Student: Which surface does this 94-residue minibinder cover on its target, a bacterial thioredoxin-dependent peroxiredoxin?

The target sequence is: MIQLGEKLPPLALKDQRDQEVKLADFIGKKLAIYFYPKDDTPGCTAQACSIQNGEKTLLKSGIAVIGVSADSTNSHKKFAQKYQLAFPLLSDPEKSVIQAFGVWGSKKFMGKTYDGIHRKSFLFDELGTLIHIIEKPDTKNHAEEIVKIFDNFQ

The starting binder is: NEEDEDEDWVSRQLGKVFVRRRKKKGKILIEVYYYDEKDGDWGPPEFTFPSDASVDQIKKEIMKAIGIKDEKKRKNLKKAIIYVMNKPDEDVNQ

A model of the two together, with the target as the first chain:
């Protein structure tokens, strides 16, 4: 699992427009990377819509946000079109970034164990240093949550 | 294309239970999620059934595997499974 004080890994993924996004390209900005289990599910939709609805506040605070899941770029395209999501959704079907951030692991649902993505958000300062991990994101108010946390590190 | 399976999906949410049906290589895939404000969507990855599996077989297997004890959640899960199994693929027919 990536630890507080570590740097953005030199990783790249394609977004919903099939464009390569390098994590290192966000150095110079505050960055929140959030990991979510699956496109177009209730919790993931609430989280994505919170980020999109908070776009102006995030921009004013100098915060870029990207979402990551193991869904395909085509799935991300449909999800983004359905909910008019403008921020990047990164496709990690091989789970290289998901595993580097340590969010792939055992989960339980109604007594059944399976492997999946643990919903977490990673906040990086302008130097690409991990300063905070949100272990249990507030999906409905996620944009506000991110802004509030970055404000506390000023 | 196997990567585009999401195009054939149908979903239903009843309360905090969400069910999604997909098709993959002639098989029926059922995903069950439980929405929670803090923990997000929960569920096994998928249940897989032959294309000719009956709604009753699918319902029985999912209900047995998940083991929900809360009566409201049990009723909602059963209804959501029946719904997604009996609806045509919305994306194909729109």

Tutor: It covers the target's stretch from Lys38 to Gly43, where a loop enters a helix, and a greasy patch formed by Phe109, Met110 and Tyr114. It also reaches the helix bearing Asn74 and Lys78. All structures and binding effects here are model predictions, not laboratory measurements.

Student: What does p.Tyr34Glu/p.Pro44Met do to the binder? Both original residues rest on the target's Phe109.

Tutor: Computed binding holds about level. Glu34 lies against the target's Phe109 and Met110, while Met44 touches its Lys38 and makes a backbone hydrogen bond to its Tyr114. Neither original ring seems essential.

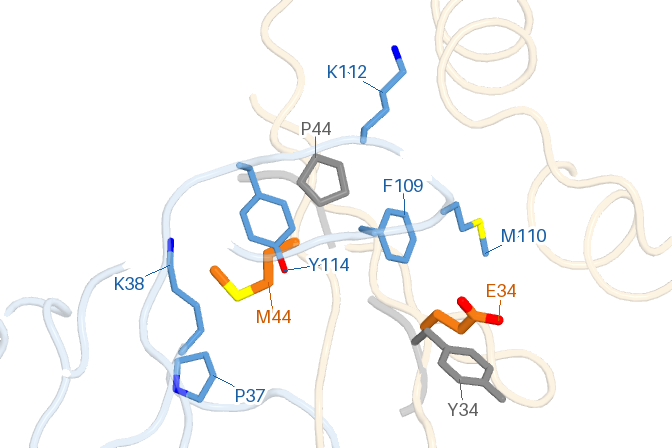
Substitutions p.Tyr34Glu/p.Pro44Met near the target's Lys38, Phe109, Met110 and Tyr114, with old side chains gray, new ones orange and target residues blue. Throughout, dashed lines are the polar contacts of just the one model drawn; the text follows the consensus of the predictions, so the two can differ.

Student: And p.Pro44Asn, at that same strand position beside the target's Phe109?

Tutor: It is computed to be neutral. The binder shifts, and Asn44 hydrogen-bonds to the target's Tyr114 through backbone and side chain. Binder Gly43 loses its own bond to that tyrosine, so this may be an even trade.

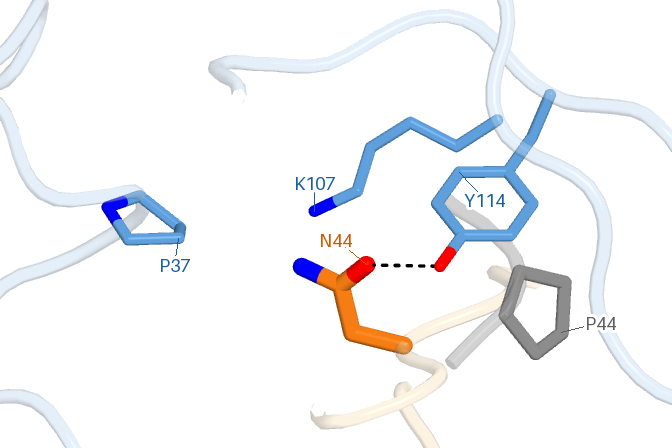
Substitution p.Pro44Asn by the target's Pro37, Lys107 and Tyr114, with the old binder overlaid on the new pose.

Student: What about p.Phe18Tyr/p.Tyr35Lys? Both aromatics cover the target's Pro42, and Phe18 also meets its Thr41.

Tutor: Computed binding goes down, and the binder cannot be placed reliably. Adding a hydroxyl and a charge may spoil a nonpolar contact, though either substitution could be responsible.

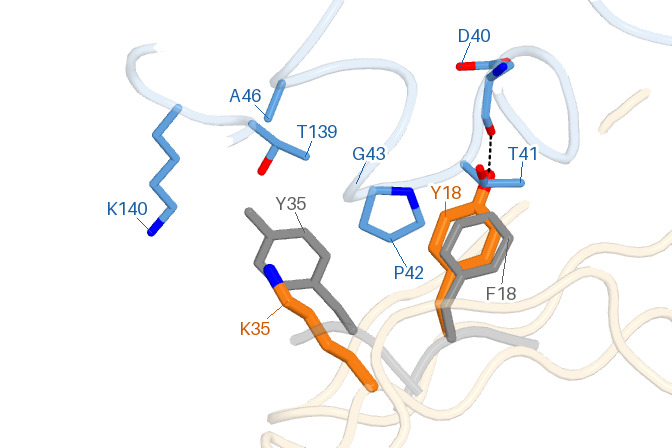
Substitutions p.Phe18Tyr/p.Tyr35Lys near the target's Thr41, Pro42 and Gly43.

Student: Binder Tyr33 also sits on the target's Thr41. How does p.Tyr33Leu fare?

Tutor: The prediction hardly moves. Leucine keeps that contact, suggesting that a ring is unnecessary there, although binder Trp42 leaves the target's Phe109.

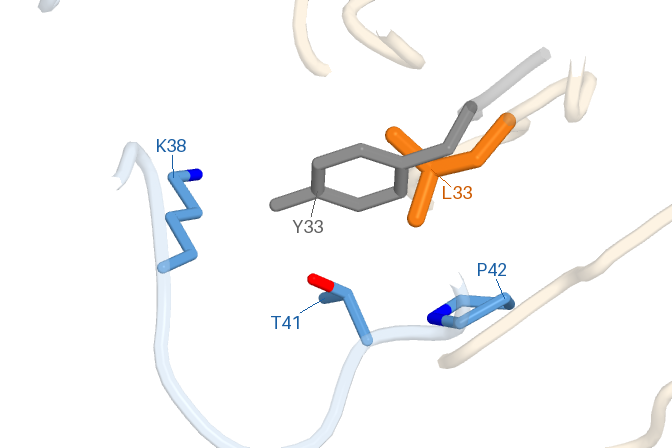
Substitution p.Tyr33Leu beside the target's Lys38, Thr41 and Pro42.

Student: In p.Glu37Gln/p.Ile66Trp, the glutamate starts in a salt bridge with the target's Lys140, and the isoleucine on its Phe109 and Met110. What happens?

Tutor: Computed binding stays much the same. Gln37 still touches the target's Lys140, and Trp66 retains only its Met110. The salt bridge appears dispensable.

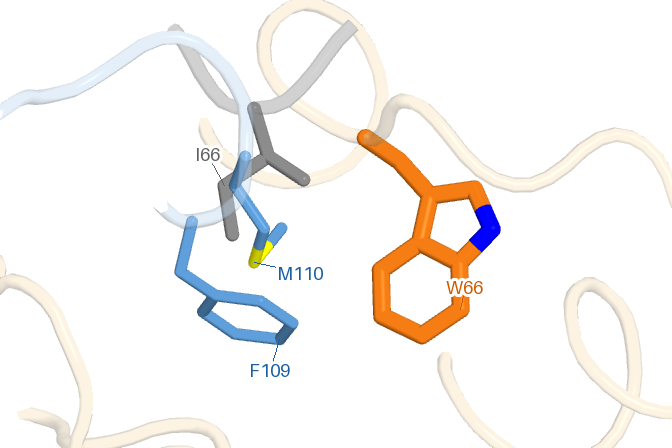
Substitution p.Ile66Trp near the target's Phe109 and Met110.

Student: What of p.Glu7Tyr, in a loop where the glutamate leans on the target's Lys78?

Tutor: No real change is predicted. Tyr7 finds no lasting partner, so the old contact probably contributes little.

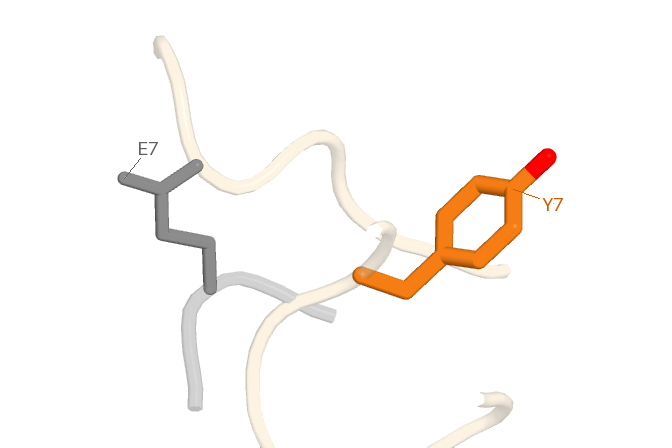
Substitution p.Glu7Tyr, with the old binder overlaid on the new pose and no target residue near enough to show.

Student: And p.Glu3Tyr/p.Asp39Ser? Binder Glu3 has no stable contact, and binder Asp39 only grazes the target's Arg119 and Lys136.

Tutor: The pair is computed to be neutral, despite a shift in pose. Tyr3 brushes the target's Lys38 and Ser39 holds nothing steadily. Both loop positions look peripheral.

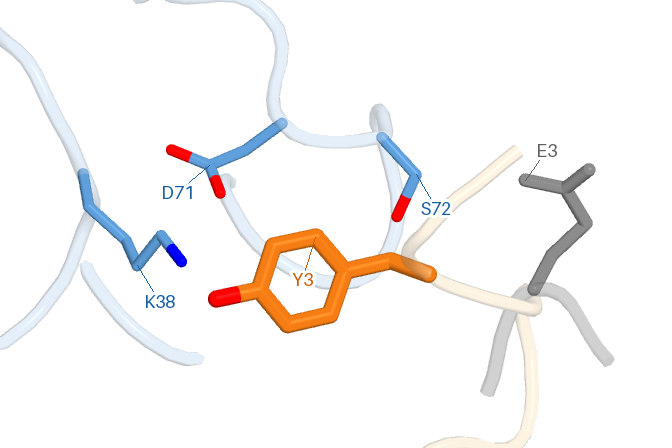
Substitution p.Glu3Tyr near the target's Lys38, Asp71 and Ser72.

Student: How about p.Trp9Asn/p.Ile66Leu? Trp9 has no regular partner, while Ile66 lies on the target's Phe109 and Met110.

Tutor: Predicted binding is essentially unchanged. Asn9 stays free and Leu66 only skims that patch. The target's Lys38 loses its salt bridge with binder Glu31 but also escapes the like charge of binder Arg20, and those effects may cancel.

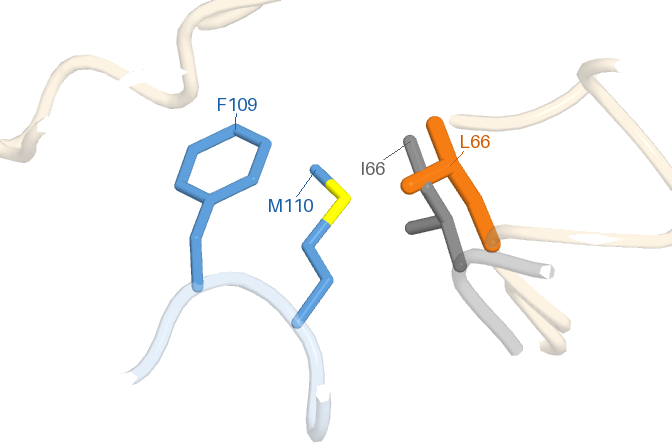
Substitution p.Ile66Leu beside the target's Phe109 and Met110.

Student: Does p.Arg74Lys matter, on a binder helix where the arginine makes no sustained target contact?

Tutor: Computed binding stays put. Lys74 likewise has no partner, as might be expected when one positive residue replaces another outside the interface.

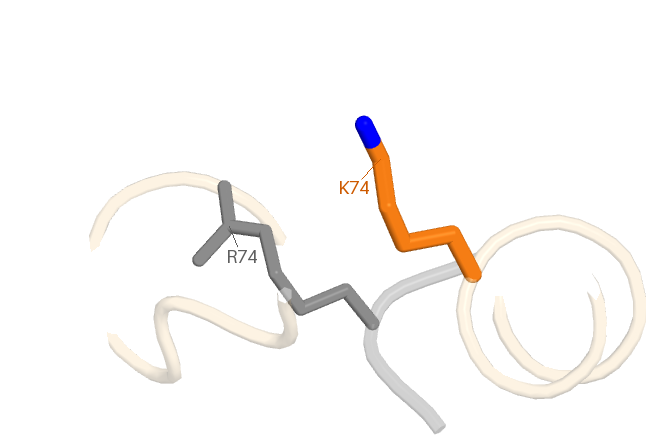
Substitution p.Arg74Lys, with no target residue close enough to draw.

Student: What about p.Glu31Phe/p.Glu37Arg? These glutamates form salt bridges with the target's Lys38 and Lys140, respectively.

Tutor: That is computed to be unfavorable, and no dependable pose emerges. Each bridge has been lost before without harm, so the trouble may be losing both, adding a bulky ring, or facing a lysine with arginine.

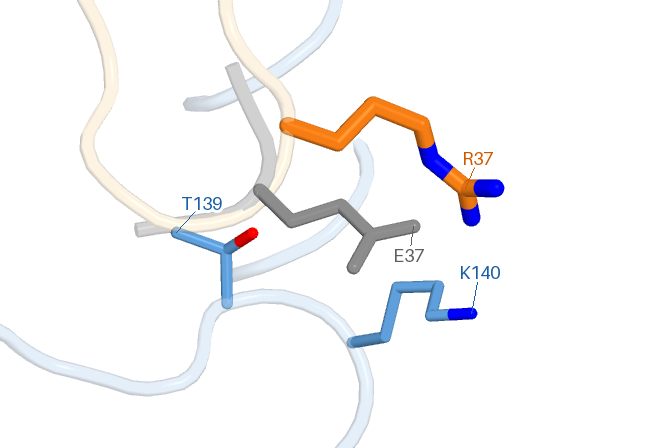
Substitution p.Glu37Arg near the target's Thr139 and Lys140.

Student: And p.Tyr34Ala/p.Ile66Leu, where both old residues touch the target's Phe109, and Ile66 its Met110 too?

Tutor: Computed binding neither rises nor falls appreciably. Ala34 and Leu66 both reach the target's Phe109, so even a methyl group seems sufficient at binder position 34.

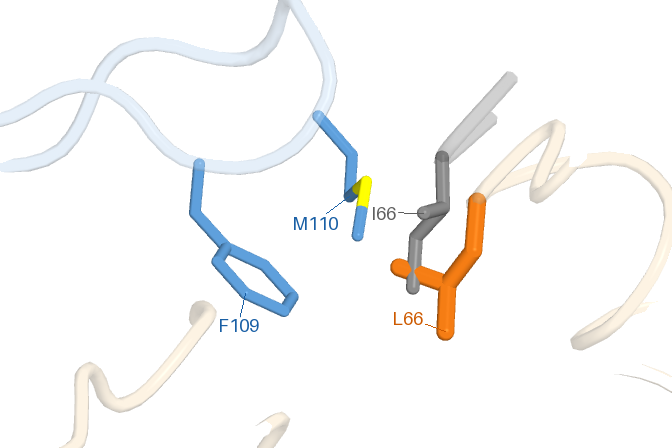
Substitution p.Ile66Leu next to the target's Phe109 and Met110.

Student: What comes of p.Tyr35His/p.Glu37Leu? Tyr35 covers the target's Pro42, and Glu37 pairs with its Lys140.

Tutor: Computed binding goes down, leaving the placement uncertain. Both variants replacing Tyr35 fare poorly, hinting that its ring matters, but each includes another substitution.

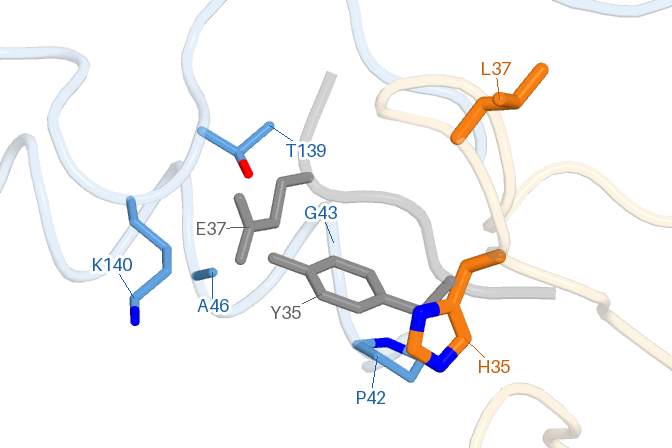
Substitutions p.Tyr35His/p.Glu37Leu near the target's Pro42, Gly43 and Lys140.

Student: How does p.Pro44Glu fare, replacing the proline that rests on the target's Phe109?

Tutor: It is computed to be favorable and becomes the best design so far. In a shifted pose, Glu44 touches the target's Pro37, hydrogen-bonds to its Tyr114 and forms a salt bridge with its Lys107. Methionine and asparagine here also bond to that tyrosine without a predicted gain, so the negative charge is the likely difference.

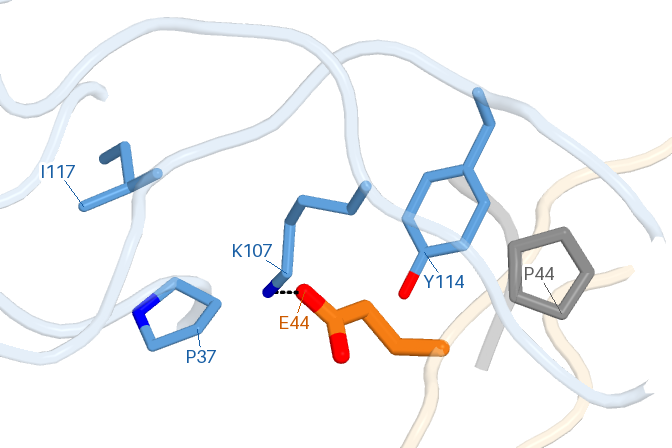
Substitution p.Pro44Glu among the target's Pro37, Lys107 and Tyr114, with the old binder overlaid on the new pose.

Student: With Glu44 kept, what does p.Gly67Asp do? That loop glycine just brushes the target's Met110.

Tutor: It makes little computed difference and is not kept. Asp67 has the same faint contact, and methionine offers its charge no partner.

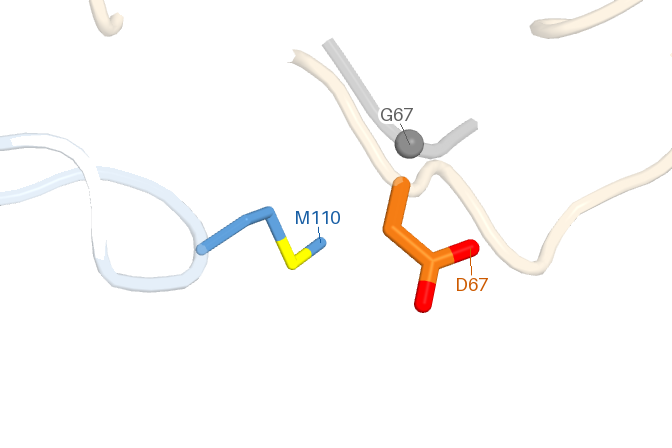
Substitution p.Gly67Asp near the target's Met110.

Student: And p.Tyr33Gln/p.Pro45Gln? Tyr33 lies on the target's Thr41, and Pro45 now touches its Phe109 and Tyr114.

Tutor: Computed binding goes up sharply, making this the best design so far. Gln33 stays on the target's Thr41 and Gln45 on its Phe109. Binder Glu44 gains a salt bridge to the target's Lys38, and the backbone of binder Asp6 bonds to its Lys78, while binder Glu7 loses hydrogen bonds. Removing a ring and a rigid proline may let the strands settle, but neither substitution can be credited alone.

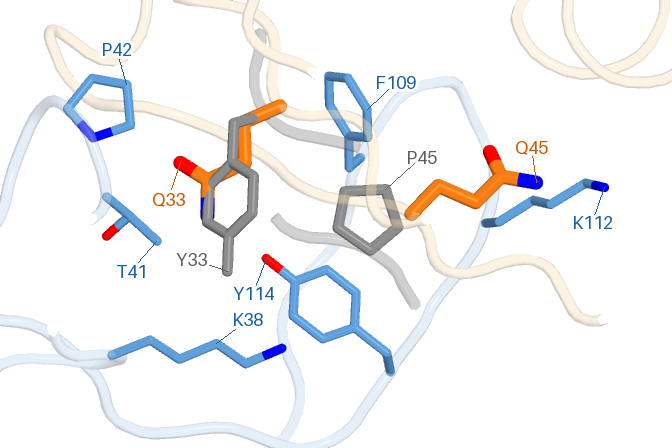
Substitutions p.Tyr33Gln/p.Pro45Gln near the target's Lys38, Thr41, Phe109 and Tyr114.

Student: Building on that, what about p.Tyr34Ala/p.Glu90Gly? Tyr34 touches the target's Phe109, and Glu90 sits in a loop without a steady partner.

Tutor: The pair is computed to be favorable and is kept. Ala34 preserves the contact, and Gly90 remains free. Binder Asp6 gains contact with the target's Ser75, and binder Ile68 with its Met110. A smaller side chain might allow closer packing, but Ala34 was part of a neutral pair earlier, so the cause is unclear.

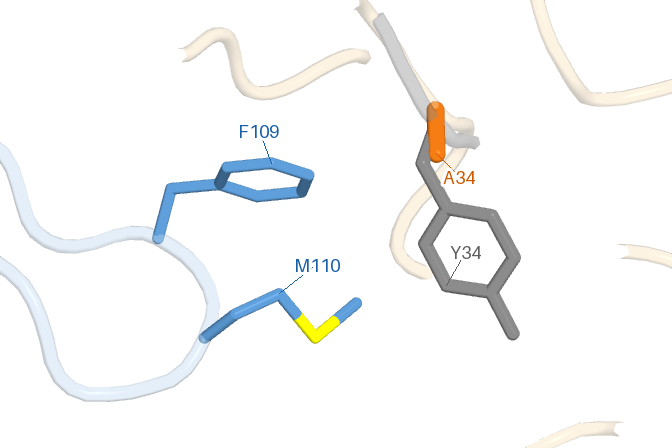
Substitution p.Tyr34Ala beside the target's Phe109 and Met110.

Student: Which design is best overall?

Tutor: The one carrying p.Tyr33Gln/p.Tyr34Ala/p.Pro44Glu/p.Pro45Gln/p.Glu90Gly. Its computed binding is far above the start, and its interface is predicted with confidence.

Its sequence is: NEEDEDEDWVSRQLGKVFVRRRKKKGKILIEVQAYDEKDGDWGEQEFTFPSDASVDQIKKEIMKAIGIKDEKKRKNLKKAIIYVMNKPDGDVNQ

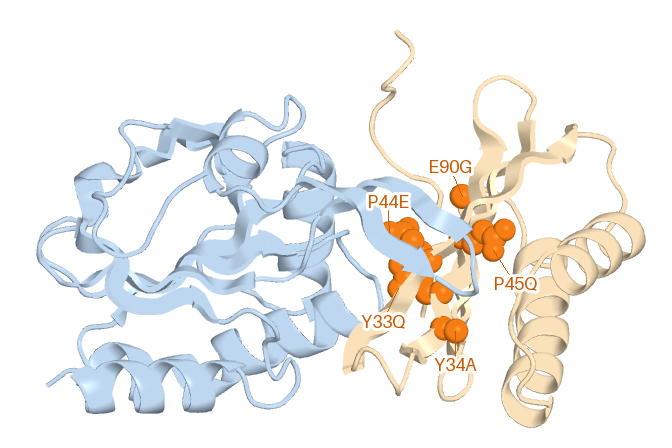
The whole final complex, with the target pale blue, the binder pale orange and side chains that differ from the start as orange spheres.

Student: So what does this target want from a binder?

Tutor: The predictions favor acidic side chains facing its positive charges: binder Glu31, Glu44 and Glu46 around the target's Lys38, and binder Asp41 at its Arg119. Glu44, whose backbone also bonds to the target's Tyr114, is the best-supported substitution.

The target's Thr41 and Pro42 take packing from binder Phe18, helped by Gln13, Gln33 and Trp42. Its Phe109 needs no aromatic partner, accepting binder Ala34 and Gln45, while its Met110 meets the nonpolar binder Ile68. At the edge, binder Asp6 hydrogen-bonds to the target's Ser72, Ser75 and Lys78.

The predictions argue against replacing binder Tyr35 together with Phe18 or Glu37, and against exchanging Glu31 and Glu37 for an aromatic and a positive residue, though these warnings all rest on paired substitutions.